Designing a helical minibinder against a cupin barrel

A surface of beta strands that exposes aromatic and aliphatic side chains poses a problem of fit: a binder must shield them from water without crowding them or burying unpaired charges. The target here, a cupin 2 conserved barrel domain protein from Caldicellulosiruptor, presented such a surface, bordered by loops and polar residues. Every structure below was computed, and every judgement of binding was drawn from those models, with nothing measured.

Target sequence: MPKRNIKEEPVMFGDPGFSSWGIAYYKKGQKNIVERHTHDCDEYYFVLEGKLKVTSEDKEYILEKGDMLWTKMGDFHEIVEALEDTTMFWLEGPLMGKRRKGHQYEL

Starting binder sequence: RGYADLMLELIQNFLNGISEEEFRKQLKELMKEMVKETGISKEEAAQIAKIMLRSYRKWRRENQ

This is the structural model for those sequences.
């Protein structure tokens, strides 16, 4: 029976109006992965494998296996570069119950 | 063995047809370790678990 591999079959779950989560995979050396933006909800990044450079509120973080970043609603954040092949679990929660507009950018 | 390994296993098992009873067990263990290792609150963990369980049920219905 064939096994599925989360790195080959990334998935996203949830409803656009409430909450969503998924698995993202980034190749070593990939840059400017997600530009600086904000959300109308909280978001969590959990790095499951690899090493990822991110910013939150203009502070840089290097996330490695096991590290978590919590970006609160309204915080500007960015995924800058995958320093290794990286697998990341992400989740956007309806912690505030508000409508979700997705990525929101500075003017 | 940390929560990151448990998460990878849970999601991999999810995609390969784990039963709901086993999914709930692994999810509960995962949430316990996430609270311990990342410092998210128990309330945050409960919300994450609720979202993932809802997603699991929807996925199983749509992919049977």
């Amino acid at each position: 029976m064939p096994k599925r591999n989360i790195k080959e079959e990334p998935v996203m779950f949830g409803d656009p109006g409430f909450s969503s989560w998924g698995i993202a995979y980034y190749k070593k050396g990939q840059k400017n992965i997600v530009e600086r933006h904000t959300h109308d909800c909280d978001e969590y990044y959990f790095v499951l494998e690899g090493k990822l450079k991110v910013t939150s509120e203009d502070k840089e973080y290097i996330l490695e296996k096991g590290d978590m970043l919590w970006t609160k609603m309204g915080d500007f954040h960015e995924i800058v570069e995958a320093l290794e092949d990286t697998t990341m679990f992400w989740l956007e929660g309806p912690l505030m119950g508000k409508r979700r507009k997705g990525h929101q950018y500075e003017l | 063995r940390g929560y990151a390994d448990l998460m990878l296993e849970l999601i991999q098992n999810f995609l390969n047809g784990i039963s709901e009873e086993e999914f709930r067990k692994q999810l509960k263990e995962l949430m316990k370790e996430m609270v311990k290792e990342t410092g998210i609150s128990k309330e945050e963990a409960a919300q994450i678990a609720k979202i993932m369980l809802r997603s699991y049920r929807k996925w199983r219905r749509e992919n049977q």

The binder had 64 residues in three helices, with helices 1 and 3 supplying most of the contacts. Each variant was made from, and compared with, the best design so far, called the template. All replacements were in the binder.

The first variant, E44P in helix 3, was a better predicted binder. The glutamate had hydrogen-bonded to target Y44, whereas proline lay against the rings of target Y44 and W70. Binder I48 also reached target Y44, and binder I40 reached target M68. A compact nonpolar ring probably suited this aromatic patch better than a carboxylate, which is costly to strip of water. This variant became the template.

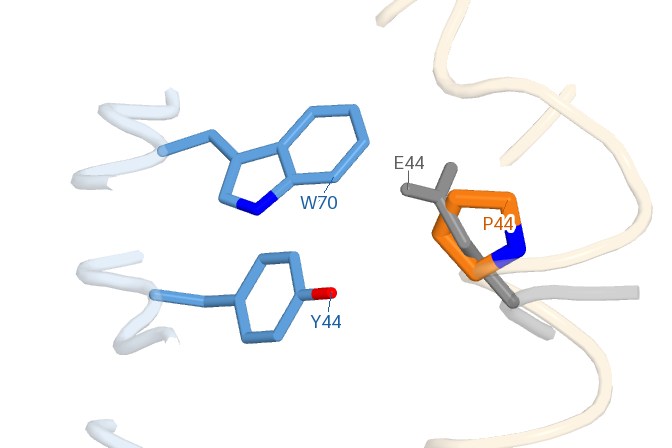
E44P beside target Y44 and W70, with the old side chain gray, the new one orange and target residues blue. Dashes in these pictures mark polar contacts in a single prediction; the description keeps to bonds found in a majority of the models.

W59F, later in helix 3, left predicted affinity about the same. Either aromatic side chain touched target F13, so the larger indole appeared to offer nothing extra. The template kept W59.

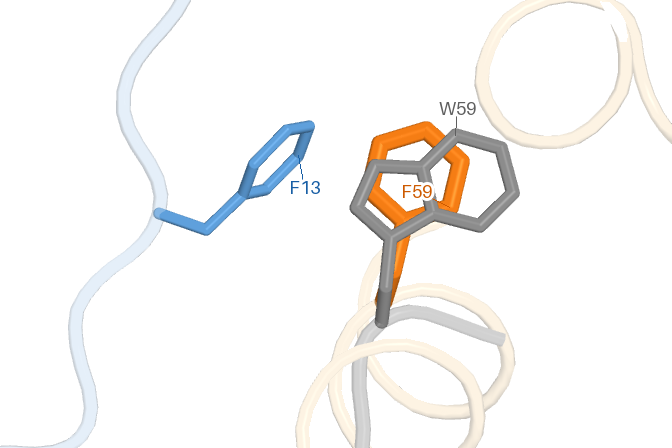
W59F beside target F13.

With A4T and Q12D together in helix 1, predicted affinity rose. Threonine met target L48 and K65, as alanine had. Aspartate stayed against target I6 but lacked the glutamine's hydrogen bonds to the backbone of target R4 and I6, and binder D5 lost its salt bridge to target K65. These contacts did not explain the gain, and neither replacement could be credited alone. Both were carried forward.

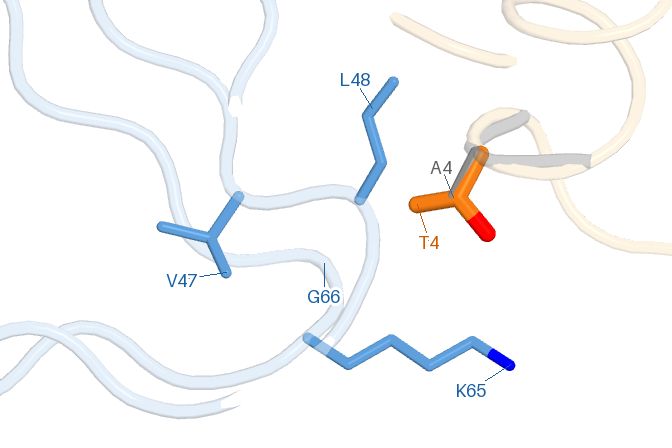
A4T with target V47, L48, K65 and G66.

The pair I40H and Q47L ranked worse. In the loop before helix 3, isoleucine had covered target Y44 and M68, while histidine found no lasting partner. Binder T38 also left target M68. Leucine at 47 kept the contact with target P94 and added target Y44, so the uncovered methionine was the more plausible cause. The template stayed as it was.

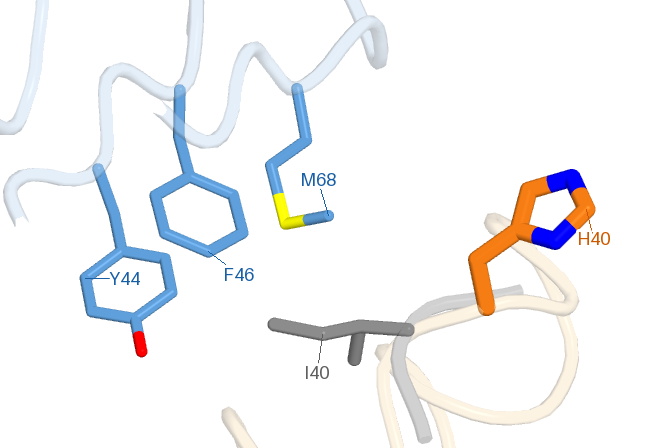
I40H with target Y44, F46 and M68.

Combining L8Y and I11L in helix 1 with S55T in helix 3 gave a poorer predicted binder. Tyrosine reached beyond the leucine's partner, target L48, to target I6, K7, E49 and T87, and hydrogen-bonded to E49. Leucine at 11 retained the isoleucine's partners, and threonine kept the hydrogen bond to target W21 while adding target F13. The wider contact did not account for the decline, and all three were dropped.

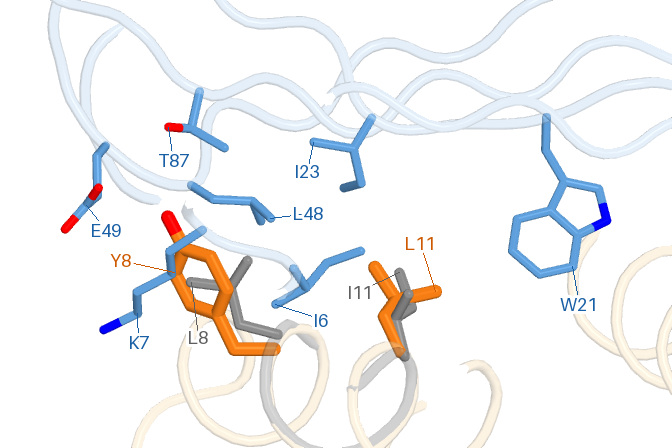
L8Y and I11L with target I6, K7, W21, I23, L48, E49 and T87.

M7Y, in helix 1, made predicted affinity fall sharply. Methionine had rested against target L48 and F89, and tyrosine touched both as well as target F46. A flexible chain can mould itself to such a hydrophobic patch, where a rigid ring with a hydroxyl probably fitted badly. M7 was retained.

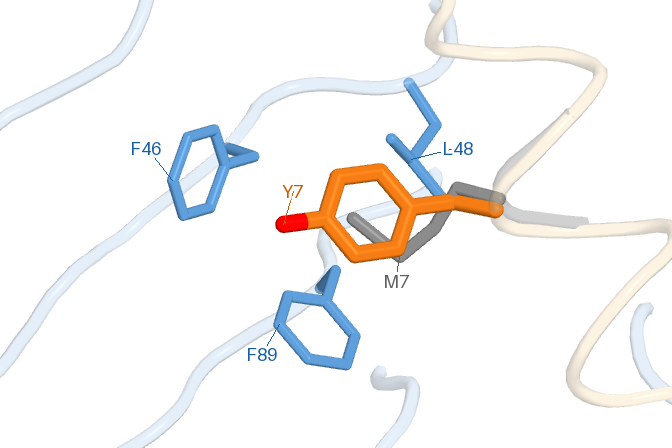
M7Y among target F46, L48 and F89.

Reversing the N-terminal charge with R1E did not appreciably change the ranking. Arginine had made no persistent contact, and glutamate only grazed target K65, apparently too loosely for the opposite charges to matter. The template was unchanged.

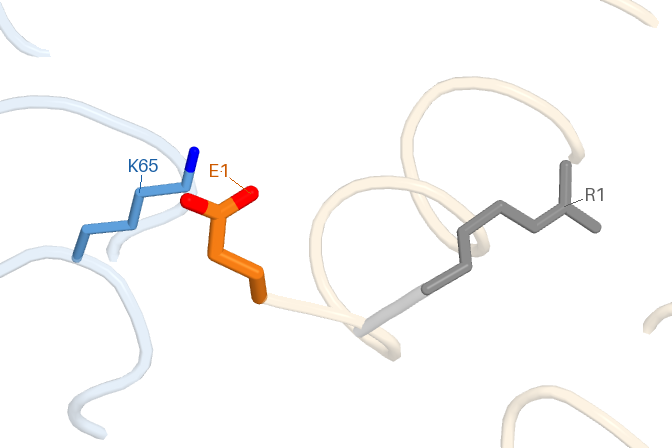
R1E near target K65, with the old binder superimposed on the new pose.

A variant carrying T4A, F14M and A46G ranked worse and was set aside. Alanine at 4 still met target L48 and K65, methionine at 14 still met target F13 and W21, and position 46 remained off the interface. The contacts therefore gave no clear reason. Losing an aromatic ring between aromatic partners may have mattered, as may glycine's tendency to loosen a helix.

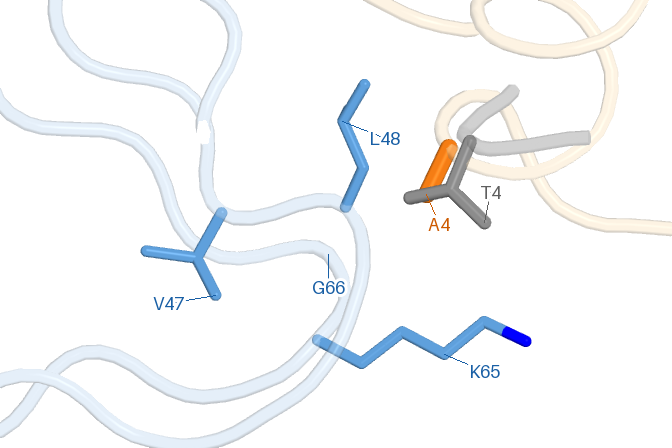
T4A with target V47, L48, K65 and G66.

L8V, M34R and P44R together produced a far poorer predicted binder, which could not be placed reliably on the target. In the template, L8 had met target L48, M34 in helix 2 had met target F46, and P44 had met target Y44 and W70. Putting charges at two nonpolar contacts while shortening a third was probably too disruptive. None was kept.

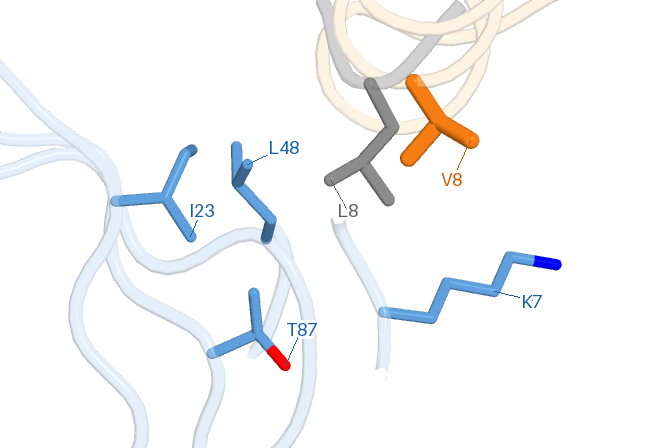
L8V with target K7, I23, L48 and T87, the variant superimposed on the earlier design's pose.

Predicted affinity fell with P44E, which restored the starting residue. Glutamate only brushed target Y44 and W70, where proline had sat firmly, and binder I40 lost its contact with target Y44. This single reversal supported the inference that the aromatic patch preferred a nonpolar partner. Proline stayed.

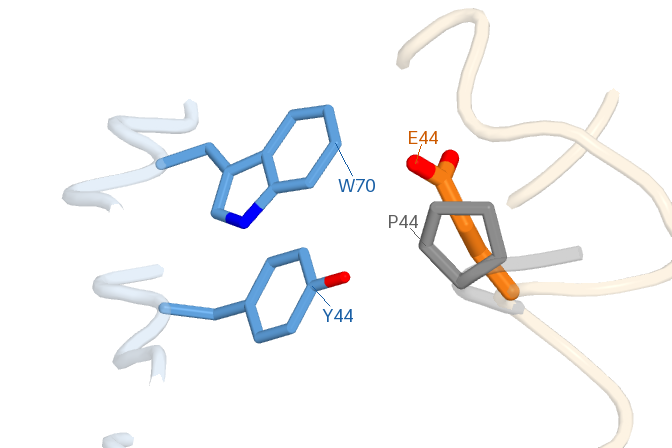
P44E beside target Y44 and W70.

The combination R1E, L15F and W59F ranked better. At position 15 in helix 1, leucine had touched target R4 and F13, while phenylalanine lay against target R4, V11 and W21. E1 again only skimmed target K65, and F59 kept target F13. Since R1E and W59F had each been neutral alone, L15F was the likeliest source of the gain, perhaps because its ring covered more nonpolar surface, though it was not tested singly. All three entered the template.

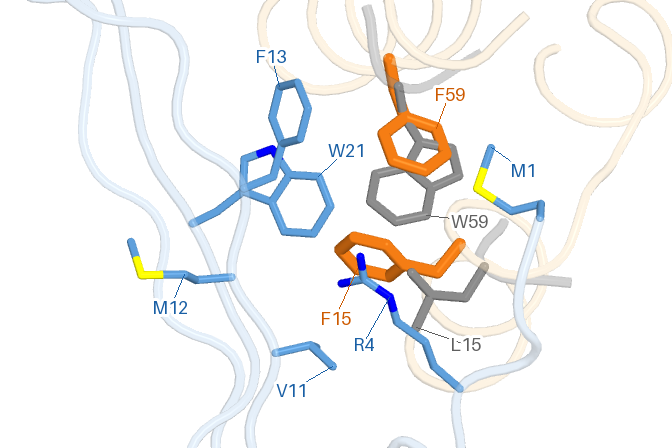
L15F and W59F with target M1, R4, V11, M12, F13 and W21.

I48L with R54A, both in helix 3, ranked far worse. Isoleucine had contacted target Y44, F46 and L91, whereas leucine met target F89 and L91, leaving the first two rings. Alanine still touched target F18 but could not form the arginine's salt bridge with target D15. Either the altered branching or the missing charge pair could have been responsible, and both replacements were discarded.

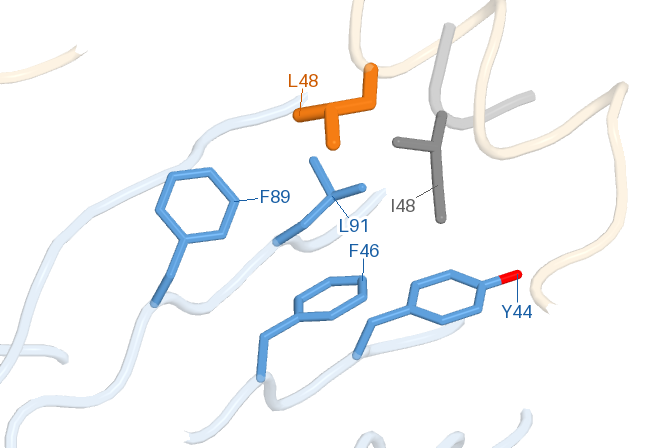
I48L with target Y44, F46, F89 and L91.

F15L and F59Y together lowered predicted affinity. Leucine gave up the phenylalanine's contacts with target R4, V11 and W21 and touched target F13 instead. Tyrosine at 59 stayed on target F13. This again pointed to the ring at 15, although a cost from the new hydroxyl at 59 could not be excluded. Both phenylalanines remained.

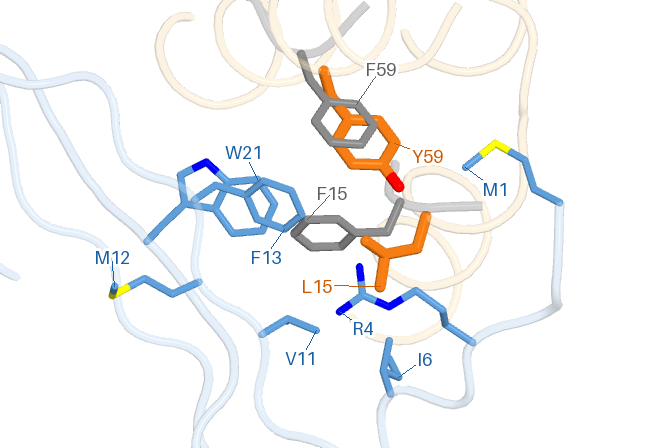
F15L and F59Y with target M1, R4, I6, V11, M12, F13 and W21.

The set Y3P, F15Y and F59L was a much poorer predicted binder, with no dependable docking arrangement. In helix 1, Y3 had lain against target F46 and G66 and hydrogen-bonded to the G66 backbone, a reach that proline cannot reproduce. The variant also added a hydroxyl at 15 and removed the ring facing target F13 at 59. The effects could not be separated, and the template stood.

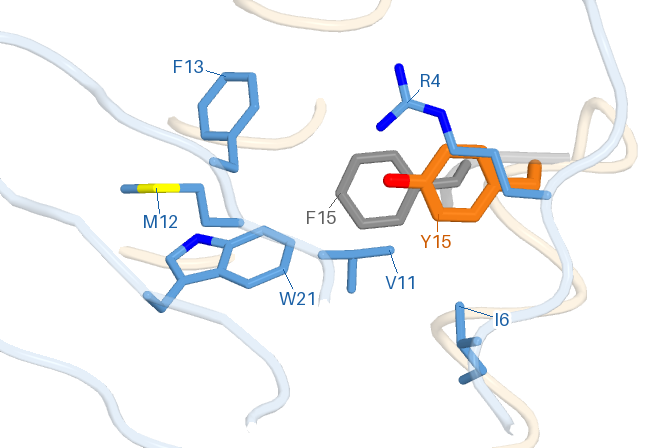
F15Y with target R4, I6, V11, M12, F13 and W21, the variant superimposed on the earlier design's pose.

When T4A, F14M and P44E were combined, predicted affinity fell steeply. Alanine at 4 touched target K65 as well as L48, and binder D5 regained its salt bridge to target K65. Glutamate at 44 hydrogen-bonded to target Y44 but left target W70, and both M14 and binder F15 lost target W21. The polar gains apparently did not repay the lost aromatic contacts. P44E had been unfavorable alone, so it probably contributed. The variant was dropped.

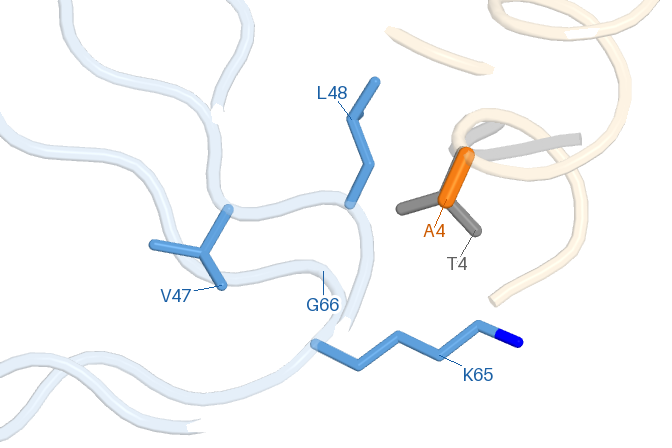
T4A with target V47, L48, K65 and G66.

L8V paired with F14H ranked far worse as well, and was not kept. The shorter valine scarcely reached target L48, and histidine retained target W21 but lost target F13. Binder N16 also lost its hydrogen bond to the backbone of target R4. Less hydrophobic bulk at both positions may have unseated helix 1.

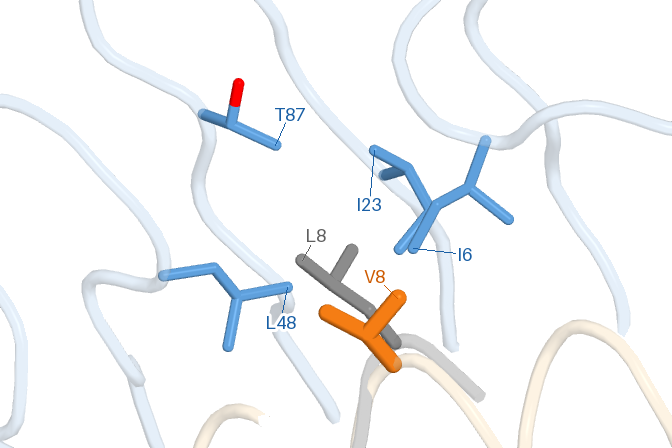
L8V with target I6, I23, L48 and T87.

The best design overall was the template established by R1E, L15F and W59F, which also carried A4T, Q12D and E44P. It ranked far better than the start, and its interface was predicted with confidence.

Final binder sequence: EGYTDLMLELIDNFFNGISEEEFRKQLKELMKEMVKETGISKEPAAQIAKIMLRSYRKFRRENQ

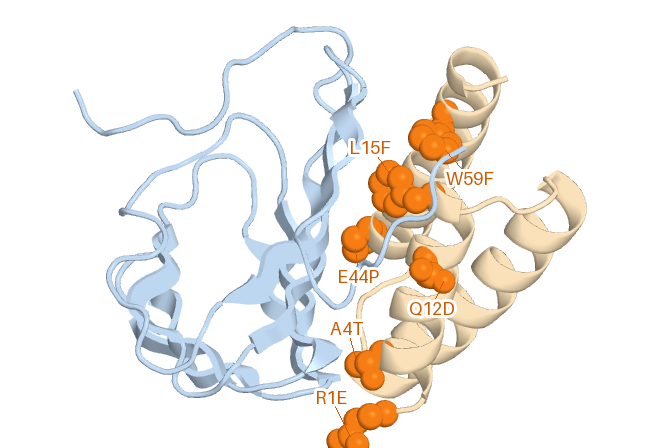
The final complex, with the target pale blue, the binder pale orange and side chains that differ from the start as orange spheres.

The predictions favored close nonpolar coverage of the target's strands. Single replacements gave the clearest evidence: proline over glutamate at binder position 44, against target Y44 and W70, and methionine over tyrosine at 7, against target F46, L48 and F89. Combined replacements suggested phenylalanine at binder 14 and 15 around target F13, V11 and W21, leucine at 8 against target L48, and isoleucine at 40 and 48 around target Y44. Binder 59 accepted either tryptophan or phenylalanine, and the charge at binder 1 mattered little.

The best model also held binder I11, M34, I51 and M52 against the sheet. Its polar links, whose separate worth was untested, ran from binder Y3 and N16 to the target backbone, from binder S55 to target W21, and from binder R54 to target D15. The predictions argued against placing charged or polar groups on the hydrophobic patches, shortening the side chains that covered them, or adding bulk merely to touch more of the target.